Antibody Fv recognition of the anti-sigma F factor antagonist: candidate mutations and their predicted effects

The surface covered by the binder joins a largely nonpolar helical face to loops that carry acidic and basic side chains. It belongs to the anti-sigma F factor antagonist from Bacillota, a protein that helps control sporulation. The binder is an antibody Fv, with heavy chain HC and light chain LC. All structures and binding outcomes described here are computed by a structure prediction model, not measured.

Target sequence: MLLETEKVDNSLIVKIKGELDLLTAETFRNLVERAITAEKAQHLILDLEHVDFIDSSGLGVILGRYRRIREQGGNMAIVGVKPHVKRVLELAGILGIVKVYHQTEQALQEVN

Starting binder sequence: VH: EVQLVQSGAEVKKPGASVKVSCKASGYTFTDYQMYWVRQAPGQGLEWIGEIMPALDLPNFNEKFKSRATLTVDTSTSTAYLELSSLRSEDTAVYYCARSPPGLYWGQGTLVTVSS VL: DIQMTQSPSSLSASVGDRVTITCKASQNISSSLAWFQQKPGKAPKGLIRSASTLYSGVPSRFSGSGSGTDFTLTISSLQPEDFATYYCQQYYDIPATFGQGTKVEIK

In silico complex, binder last:
Amino acid sequence: MLLETEKVDNSLIVKIKGELDLLTAETFRNLVERAITAEKAQHLILDLEHVDFIDSSGLGVILGRYRRIREQGGNMAIVGVKPHVKRVLELAGILGIVKVYHQTEQALQEVN
Amino acid sequence: EVQLVQSGAEVKKPGASVKVSCKASGYTFTDYQMYWVRQAPGQGLEWIGEIMPALDLPNFNEKFKSRATLTVDTSTSTAYLELSSLRSEDTAVYYCARSPPGLYWGQGTLVTVSS
Amino acid sequence: DIQMTQSPSSLSASVGDRVTITCKASQNISSSLAWFQQKPGKAPKGLIRSASTLYSGVPSRFSGSGSGTDFTLTISSLQPEDFATYYCQQYYDIPATFGQGTKVEIK
């Protein structure tokens, strides 16, 4: 799993490459939490365009980040997602609370 | 270490149902998706569907959706594929496999459908 | 459904030969492609995922390349244990379809 972060205004953009699963979920959670705190980000944008798989641990970490952001009054969005992964997010109910956009600029506008 | 052990071979008549089990060990069953693939004699591989054991939520190949049922029993770390209304073209070896793809497979279960 | 077409359907080769197998997707699948090896009577064995990432324990003579619609599995120097049938699989969308297979036979 490779993880890249960028802060734009009050939003943290997190790009993930590889799997979001049991083996990677805790590392993802820790790195994102560290970045939110260090950058004082209010909003979170997950770029899942290069994510191949998400298992139940990955779903749990996404929901945990959503709750964490909502507790501080922020919003969360997803940018890019492969169809198989999107289907998993939909079945798990995540798309009912977190919207998916095709472009980062669009997500940045919508979380503010 | 990680093992997927499937139930034994089955012989069925057209119109019957079959239920294949896949017992997992060596890992936390609810942490990984399980998927099912079949291979007819002399043919290639066909994806049937997958299930997320923690949520008990299946996804199906539309070809099988009306006849296939995917379930799990988390207390025994076992996944099940049930296929109903069997036809001769359902004769195949049925495999369970754990995500991520390709690393861990069951030994296969031959299901023969003949009159 | 996304169709995966392998070429060739079969080939004959000698130990030491360089073998190339191609897989073409009916639409863009990014790099969401895996390669498998299957010997008679055995379950498939994973070789490569994400088009080019070798699974742990897979010999370095295996390599994968490609993105989008055109993908290649290469065996740089064929060994006796490499005579098998090879499949590609896309996992970009459901159903996660396989290619029809390529049988590699001893010449």

Residues are numbered sequentially along each chain. In the starting model, HC Leu57, Met52 and Leu55 pack on the target's helical residues Leu91, Leu59, Val88 and Ala92, while HC Glu50 hydrogen-bonds to His84. LC Arg49 forms a salt bridge with Glu19, and LC Tyr92 packs on Lys82 and Pro83. Each candidate below carries one mutation and is compared with the parent, the best design so far.

1. Binding verdict, LC p.Ser32Asn in the binder: predicted to be worsened. In the parent, Ser32 in CDR-L1 hydrogen-bonds to target Lys82. The model does not place the Asn32 variant with confidence, so its contacts cannot be read. Asn is also polar, so its larger size may be the problem. The parent is kept.

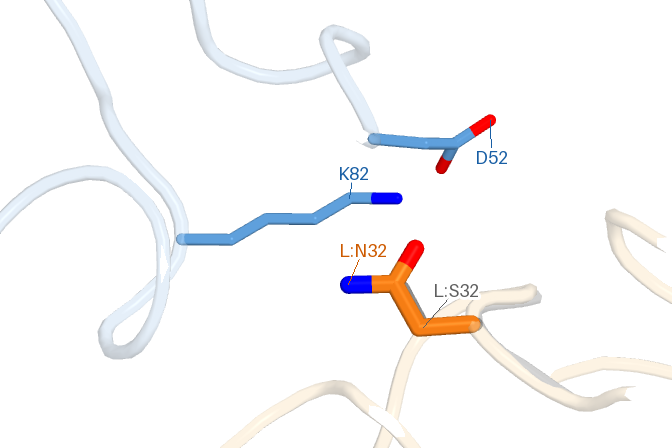
Close-up of LC p.Ser32Asn laid onto the earlier design's pose, with the old side chain gray, the new one orange, and target residues Asp52 and Lys82 blue. Only one of the repeated predictions is pictured each time, with dashes for its possible hydrogen bonds; the text goes by what most predictions agree on, which may be fewer bonds.

2. HC p.Leu57Arg is predicted to render the binder less sticky toward the target. Leu57 in CDR-H2 packs on target Leu91. The arginine variant has no reliably predicted placement. A likely reason is that a charged side chain suits this nonpolar spot poorly. The parent is unchanged.

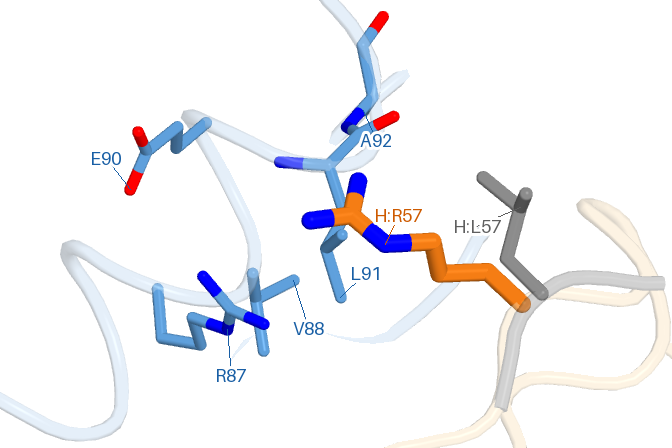
Close-up of HC p.Leu57Arg laid onto the earlier design's pose, with target residues Arg87, Val88, Glu90, Leu91 and Ala92.

3. When introduced into this binder, LC p.Ser50Lys is predicted to impair binding to the target. Ser50 in CDR-L2 hydrogen-bonds to target Asp52. Lysine has the opposite charge to Asp52 and might seem well suited, but the model gives no dependable position for the variant, and the contacts leave the loss unexplained. The parent stays.

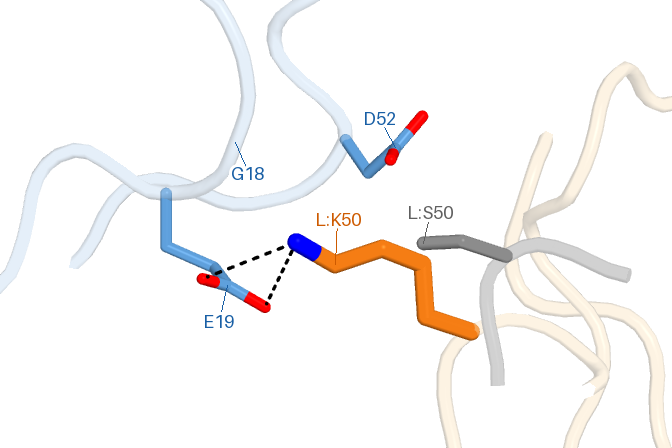
Close-up of LC p.Ser50Lys, with target residues Gly18, Glu19 and Asp52.

4. The affinity conferred by HC p.Pro100Arg is predicted to exceed that of the parent by a large margin. Pro100 in CDR-H3 has no steady contact with the target. Arg100 forms a salt bridge with target Glu19 and packs on Phe53, and HC Met52 now also packs on Asp55. The gain probably reflects the pairing of opposite charges. This candidate becomes the parent.

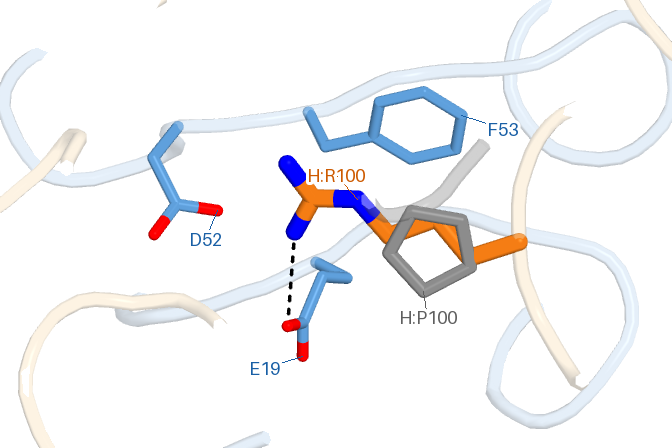
Close-up of HC p.Pro100Arg, with target residues Glu19, Asp52 and Phe53.

5. Binding verdict, HC p.Gln33Asn in the binder: predicted to be worsened. The side chain of Gln33 in CDR-H1 hydrogen-bonds to the backbone of target Ile54, whereas Asn33 packs on Asp55 instead. HC Asp31 gains packing on Leu22, but HC Glu50 loses its packing on His84 and HC Asn59 its hydrogen bond to Arg87. Asn is shorter, which may be why the Ile54 bond is lost. The parent is retained.

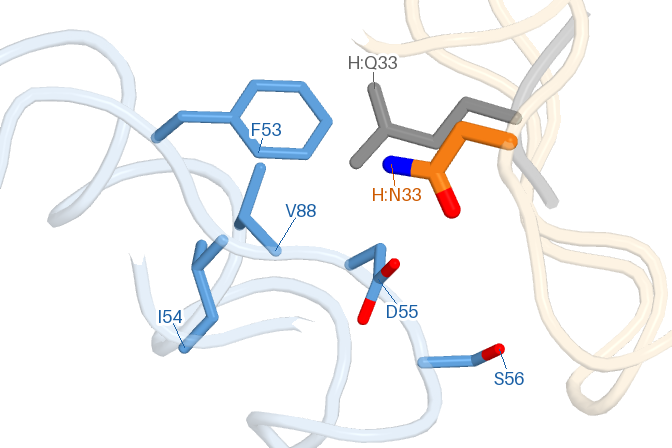
Close-up of HC p.Gln33Asn, with target residues Phe53, Ile54, Asp55, Ser56 and Val88.

6. HC p.Tyr35Gly is predicted to leave the binder less sticky toward the target. Tyr35 in CDR-H1 makes only marginal contact with target Phe53, and Gly35 makes none that lasts. The packing of HC Glu50 on His84 also disappears. Removing a large aromatic side chain may disturb the binder itself more than the direct contact, though the contacts cannot confirm this. The parent carries on.

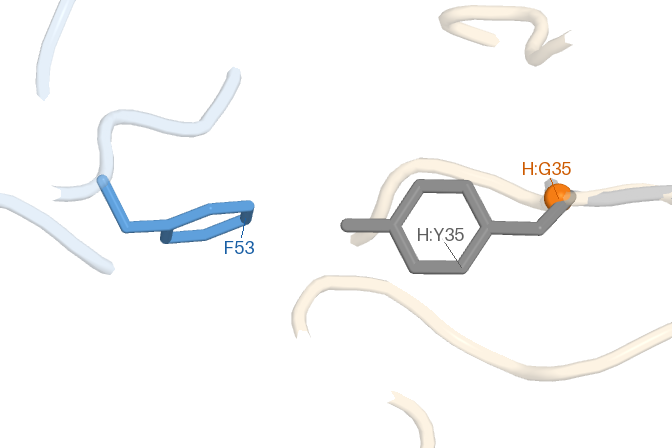
Close-up of HC p.Tyr35Gly, with target residue Phe53.

7. When introduced into this binder, HC p.Pro101Val is predicted to impair binding strongly. Pro101 in CDR-H3 packs on target Leu23; Val101 has no steady contact. HC Arg100 picks up packing on Leu23, and HC Asp31 packs on Leu22. Since valine is nonpolar too, the contacts do not account for so large a drop. The parent remains in place.

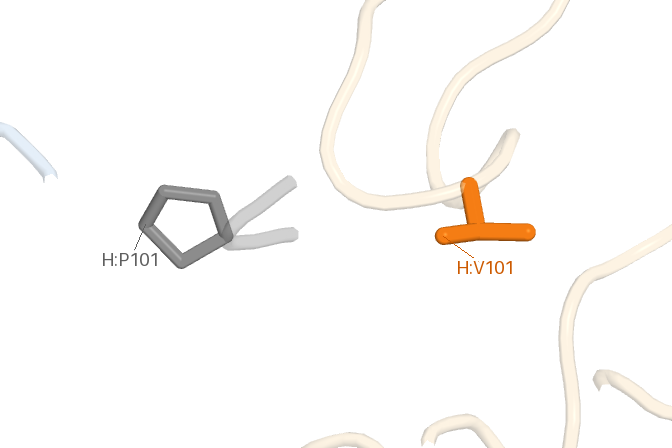
Close-up of HC p.Pro101Val, with the old binder laid onto the new pose and no target residue close enough to be drawn.

8. The affinity conferred by LC p.Tyr92Gly is predicted to trail that of the parent by a wide margin. Tyr92 in CDR-L3 packs on target Lys82 and Pro83, and its backbone hydrogen-bonds with the backbone of His84. With Gly92 the predicted interface is too uncertain to interpret. Loss of the broad aromatic side chain is the likely cause. The parent is not replaced.

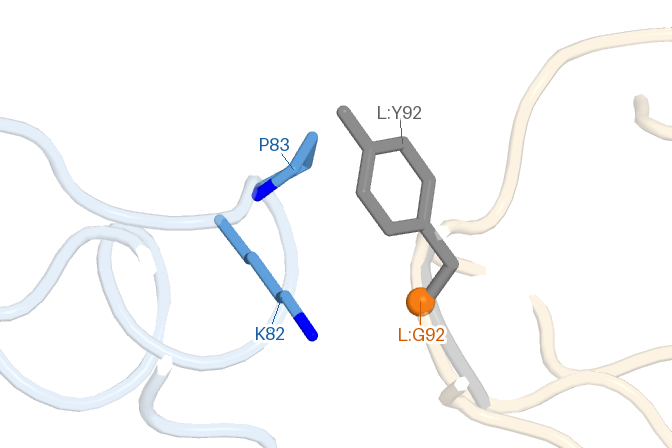
Close-up of LC p.Tyr92Gly, with target residues Lys82 and Pro83.

9. Binding verdict, LC p.Ser50Lys in the binder, now tested alongside HC Arg100: predicted to be much worsened. Ser50 hydrogen-bonds to target Glu19 and Asp52 in this parent. Lys50 packs on Asp52 and forms a salt bridge with it, and LC Asp93 gains one with Arg87. In exchange, the hydrogen bonds from HC Asn59 to Arg87 and from LC Ser32 to Lys82 vanish. The new charge pairs evidently do not compensate in the model, though the contacts do not show why. The parent holds.

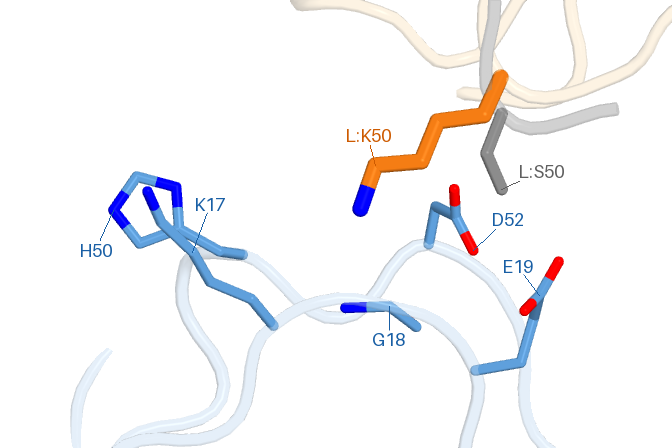
Close-up of LC p.Ser50Lys, with target residues Lys17, Gly18, Glu19, His50 and Asp52.

10. HC p.Tyr32Arg is predicted to make the binder less sticky toward the target. Tyr32 in CDR-H1 packs on target Leu22. Arg32 instead forms salt bridges with Asp21 and Asp55, while HC Met52 loses its packing on Asp55 and HC Ser99 its packing on Phe53. The likely cost is an aromatic side chain suited to nonpolar Leu22. The parent is kept.

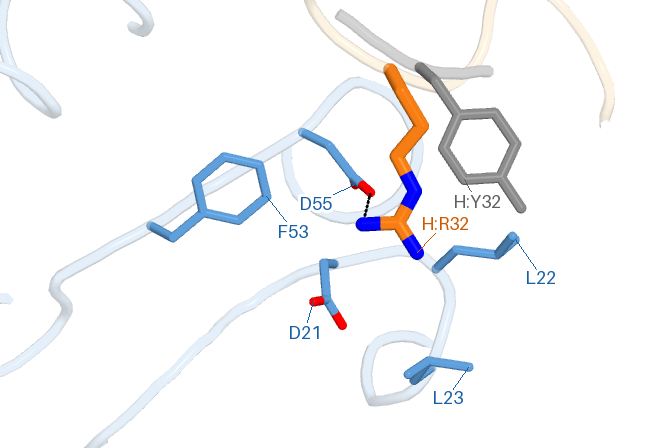
Close-up of HC p.Tyr32Arg, with target residues Asp21, Leu22, Leu23, Phe53 and Asp55.

11. When introduced into this binder, HC p.Glu50Lys is predicted to impair binding severely. Glu50 in CDR-H2 both hydrogen-bonds to and packs on target His84. The model cannot settle on a trustworthy pose for Lys50. Reversing the charge beside His84, with basic Arg87 also in the interface, is a plausible reason. The parent is unchanged.

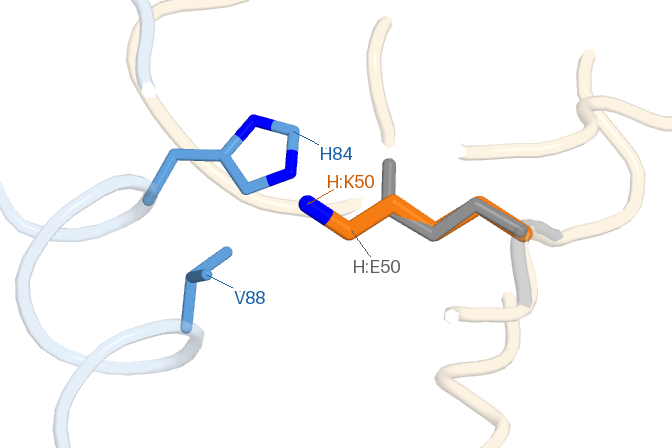
Close-up of HC p.Glu50Lys laid onto the earlier design's pose, with target residues His84 and Val88.

12. The affinity conferred by HC p.Pro101Ser is predicted to roughly equal that of the parent. Ser101 loses the packing of Pro101 on target Leu23, so losing that contact need not be costly. HC Asp31 gains packing on Leu22 and HC Leu57 on Ala92; HC Leu55 loses packing on Ala92, HC Glu50 on His84, and HC Asn59 its hydrogen bond to Arg87. These shifts may offset one another. The parent stays.

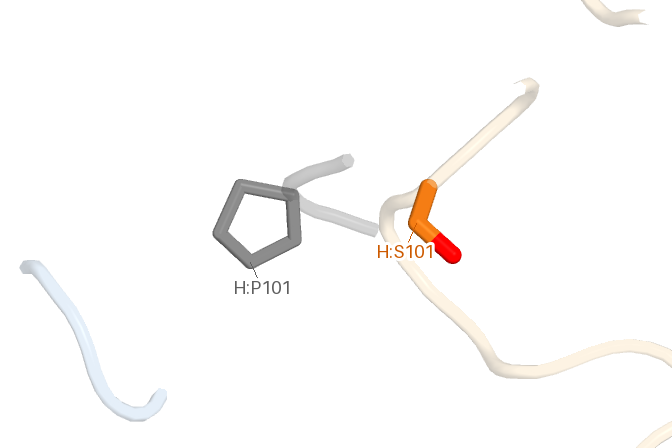
Close-up of HC p.Pro101Ser, with the old binder laid onto the new pose and no target residue close enough to be drawn.

13. Binding verdict, HC p.Leu55Trp in the binder: predicted to be improved. Leu55 in CDR-H2 packs on target Ala92 alone, whereas Trp55 packs on Ser56, Leu59, Leu63 and Ala92. HC Asp31 gains packing on Leu22 and HC Leu57 on Ala92, while HC Glu50 loses packing on His84 and HC Asn59 its hydrogen bond to Arg87. The larger aromatic side chain probably covers more nonpolar surface. This candidate becomes the parent.

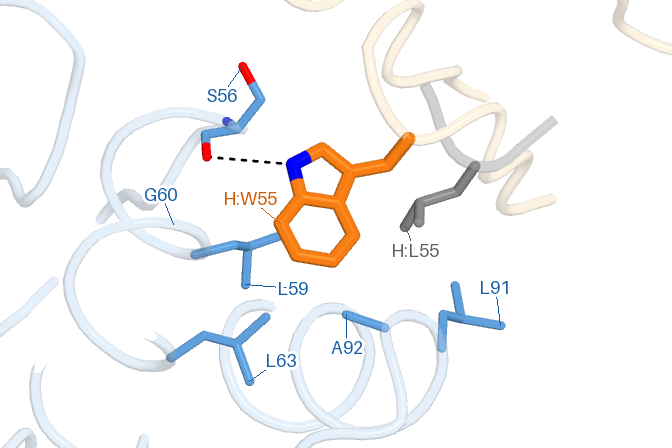
Close-up of HC p.Leu55Trp, with target residues Ser56, Leu59, Gly60, Leu63, Leu91 and Ala92.

14. LC p.Ser31Asn is predicted to render the binder stickier toward the target. Ser31 in CDR-L1 has only slight contact with target Asp52, but Asn31 hydrogen-bonds to Lys82. HC Pro101 now packs on Leu23, and LC Tyr91 hydrogen-bonds to Asp52. The larger polar side chain probably helps by engaging the lysine. This candidate becomes the parent.

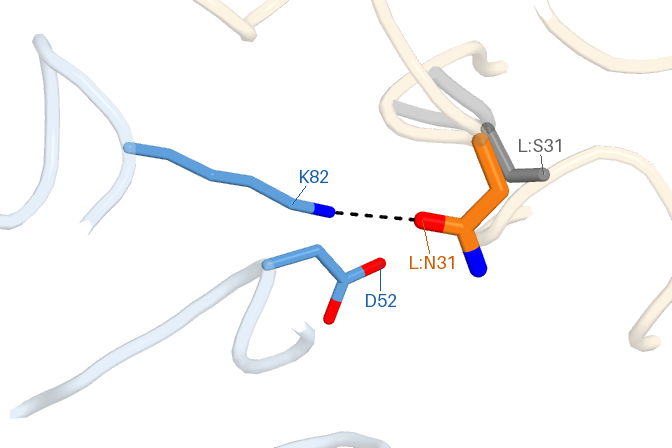
Close-up of LC p.Ser31Asn, with target residues Asp52 and Lys82.

15. When introduced into this binder, LC p.Ser32Leu is predicted to impair binding greatly. Ser32 hydrogen-bonds to target Lys82, which a leucine side chain cannot do. The variant's predicted pose is too unsure to show what replaces that bond. Leucine's bulk and lack of polarity both plausibly count against it. The parent is retained.

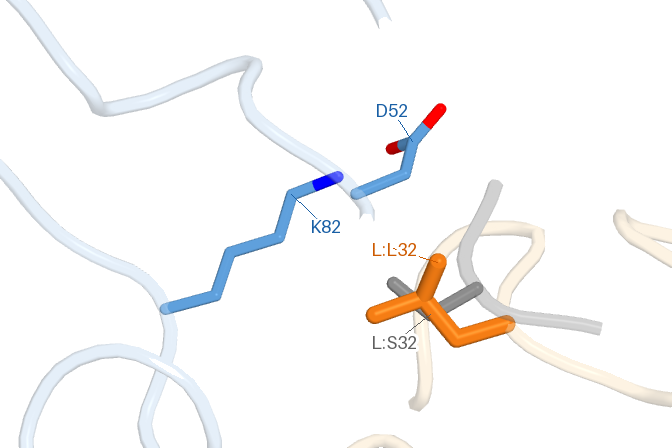
Close-up of LC p.Ser32Leu, with target residues Asp52 and Lys82.

16. The affinity conferred by HC p.Asp31Tyr is predicted to trail that of the parent. Asp31 in CDR-H1 packs on target Leu22, and so does Tyr31. The contacts therefore do not explain the loss. The parent remains.

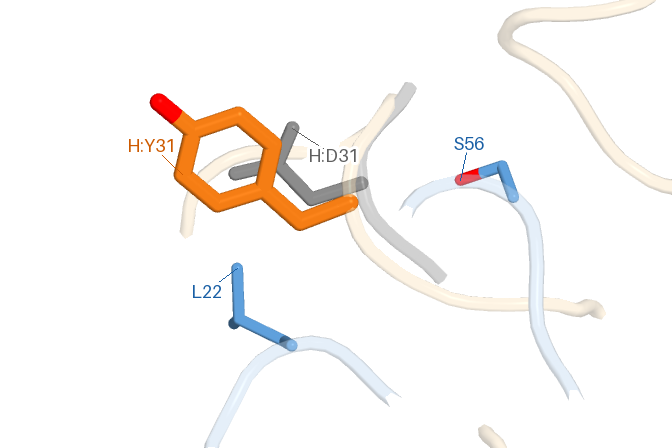
Close-up of HC p.Asp31Tyr, with target residues Leu22 and Ser56.

The best design overall is the candidate from paragraph 14, which carries HC Arg100, HC Trp55 and LC Asn31. It is predicted to bind far better than the starting binder, and its modelled interface is confident.

Final binder sequence: VH: EVQLVQSGAEVKKPGASVKVSCKASGYTFTDYQMYWVRQAPGQGLEWIGEIMPAWDLPNFNEKFKSRATLTVDTSTSTAYLELSSLRSEDTAVYYCARSRPGLYWGQGTLVTVSS VL: DIQMTQSPSSLSASVGDRVTITCKASQNISNSLAWFQQKPGKAPKGLIRSASTLYSGVPSRFSGSGSGTDFTLTISSLQPEDFATYYCQQYYDIPATFGQGTKVEIK

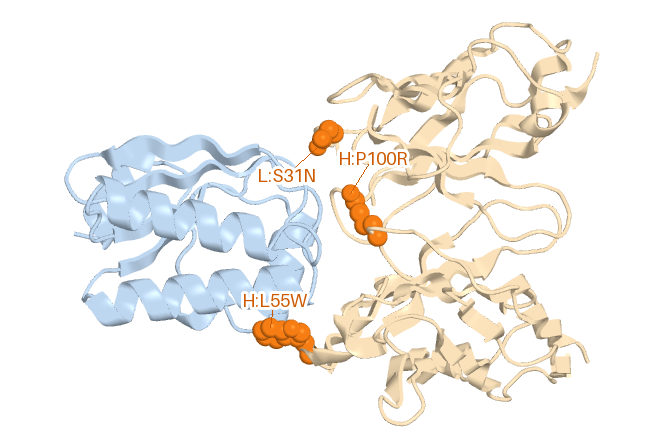
The whole final complex, with the target pale blue, the binder pale orange, and the side chains that differ from the start shown as orange spheres.

What this target wants from a binder

The predictions favor matching each part of the surface with its own chemistry. Against the target's helical face, HC 57 favors nonpolar leucine over arginine, and HC 55 favors a large aromatic that spans Ser56, Leu59, Leu63 and Ala92. At target Leu22, HC 32 favors tyrosine over arginine, even though arginine finds acidic partners.

Near target Glu19 and Phe53, HC 100 favors arginine. Positive charge is not welcome everywhere close to the acidic residues, however: lysine at LC 50 is predicted to weaken binding in both parents tested, so a small polar serine is preferred there. At His84, HC 50 favors glutamate and disfavors lysine.

Around target Lys82, LC 31 favors asparagine, while the neighboring LC 32 favors serine over both asparagine and leucine. LC 92 calls for tyrosine rather than glycine, and HC 33 for glutamine rather than the shorter asparagine.

Other preferences are less well explained. HC 35 favors tyrosine over glycine despite little direct contact, and HC 31 favors aspartate over tyrosine. HC 101 tolerates proline or serine but not valine. The broad advice is to avoid charge on the nonpolar helix, bulk at LC 32, and any assumption that a new salt bridge will repay the contacts it displaces.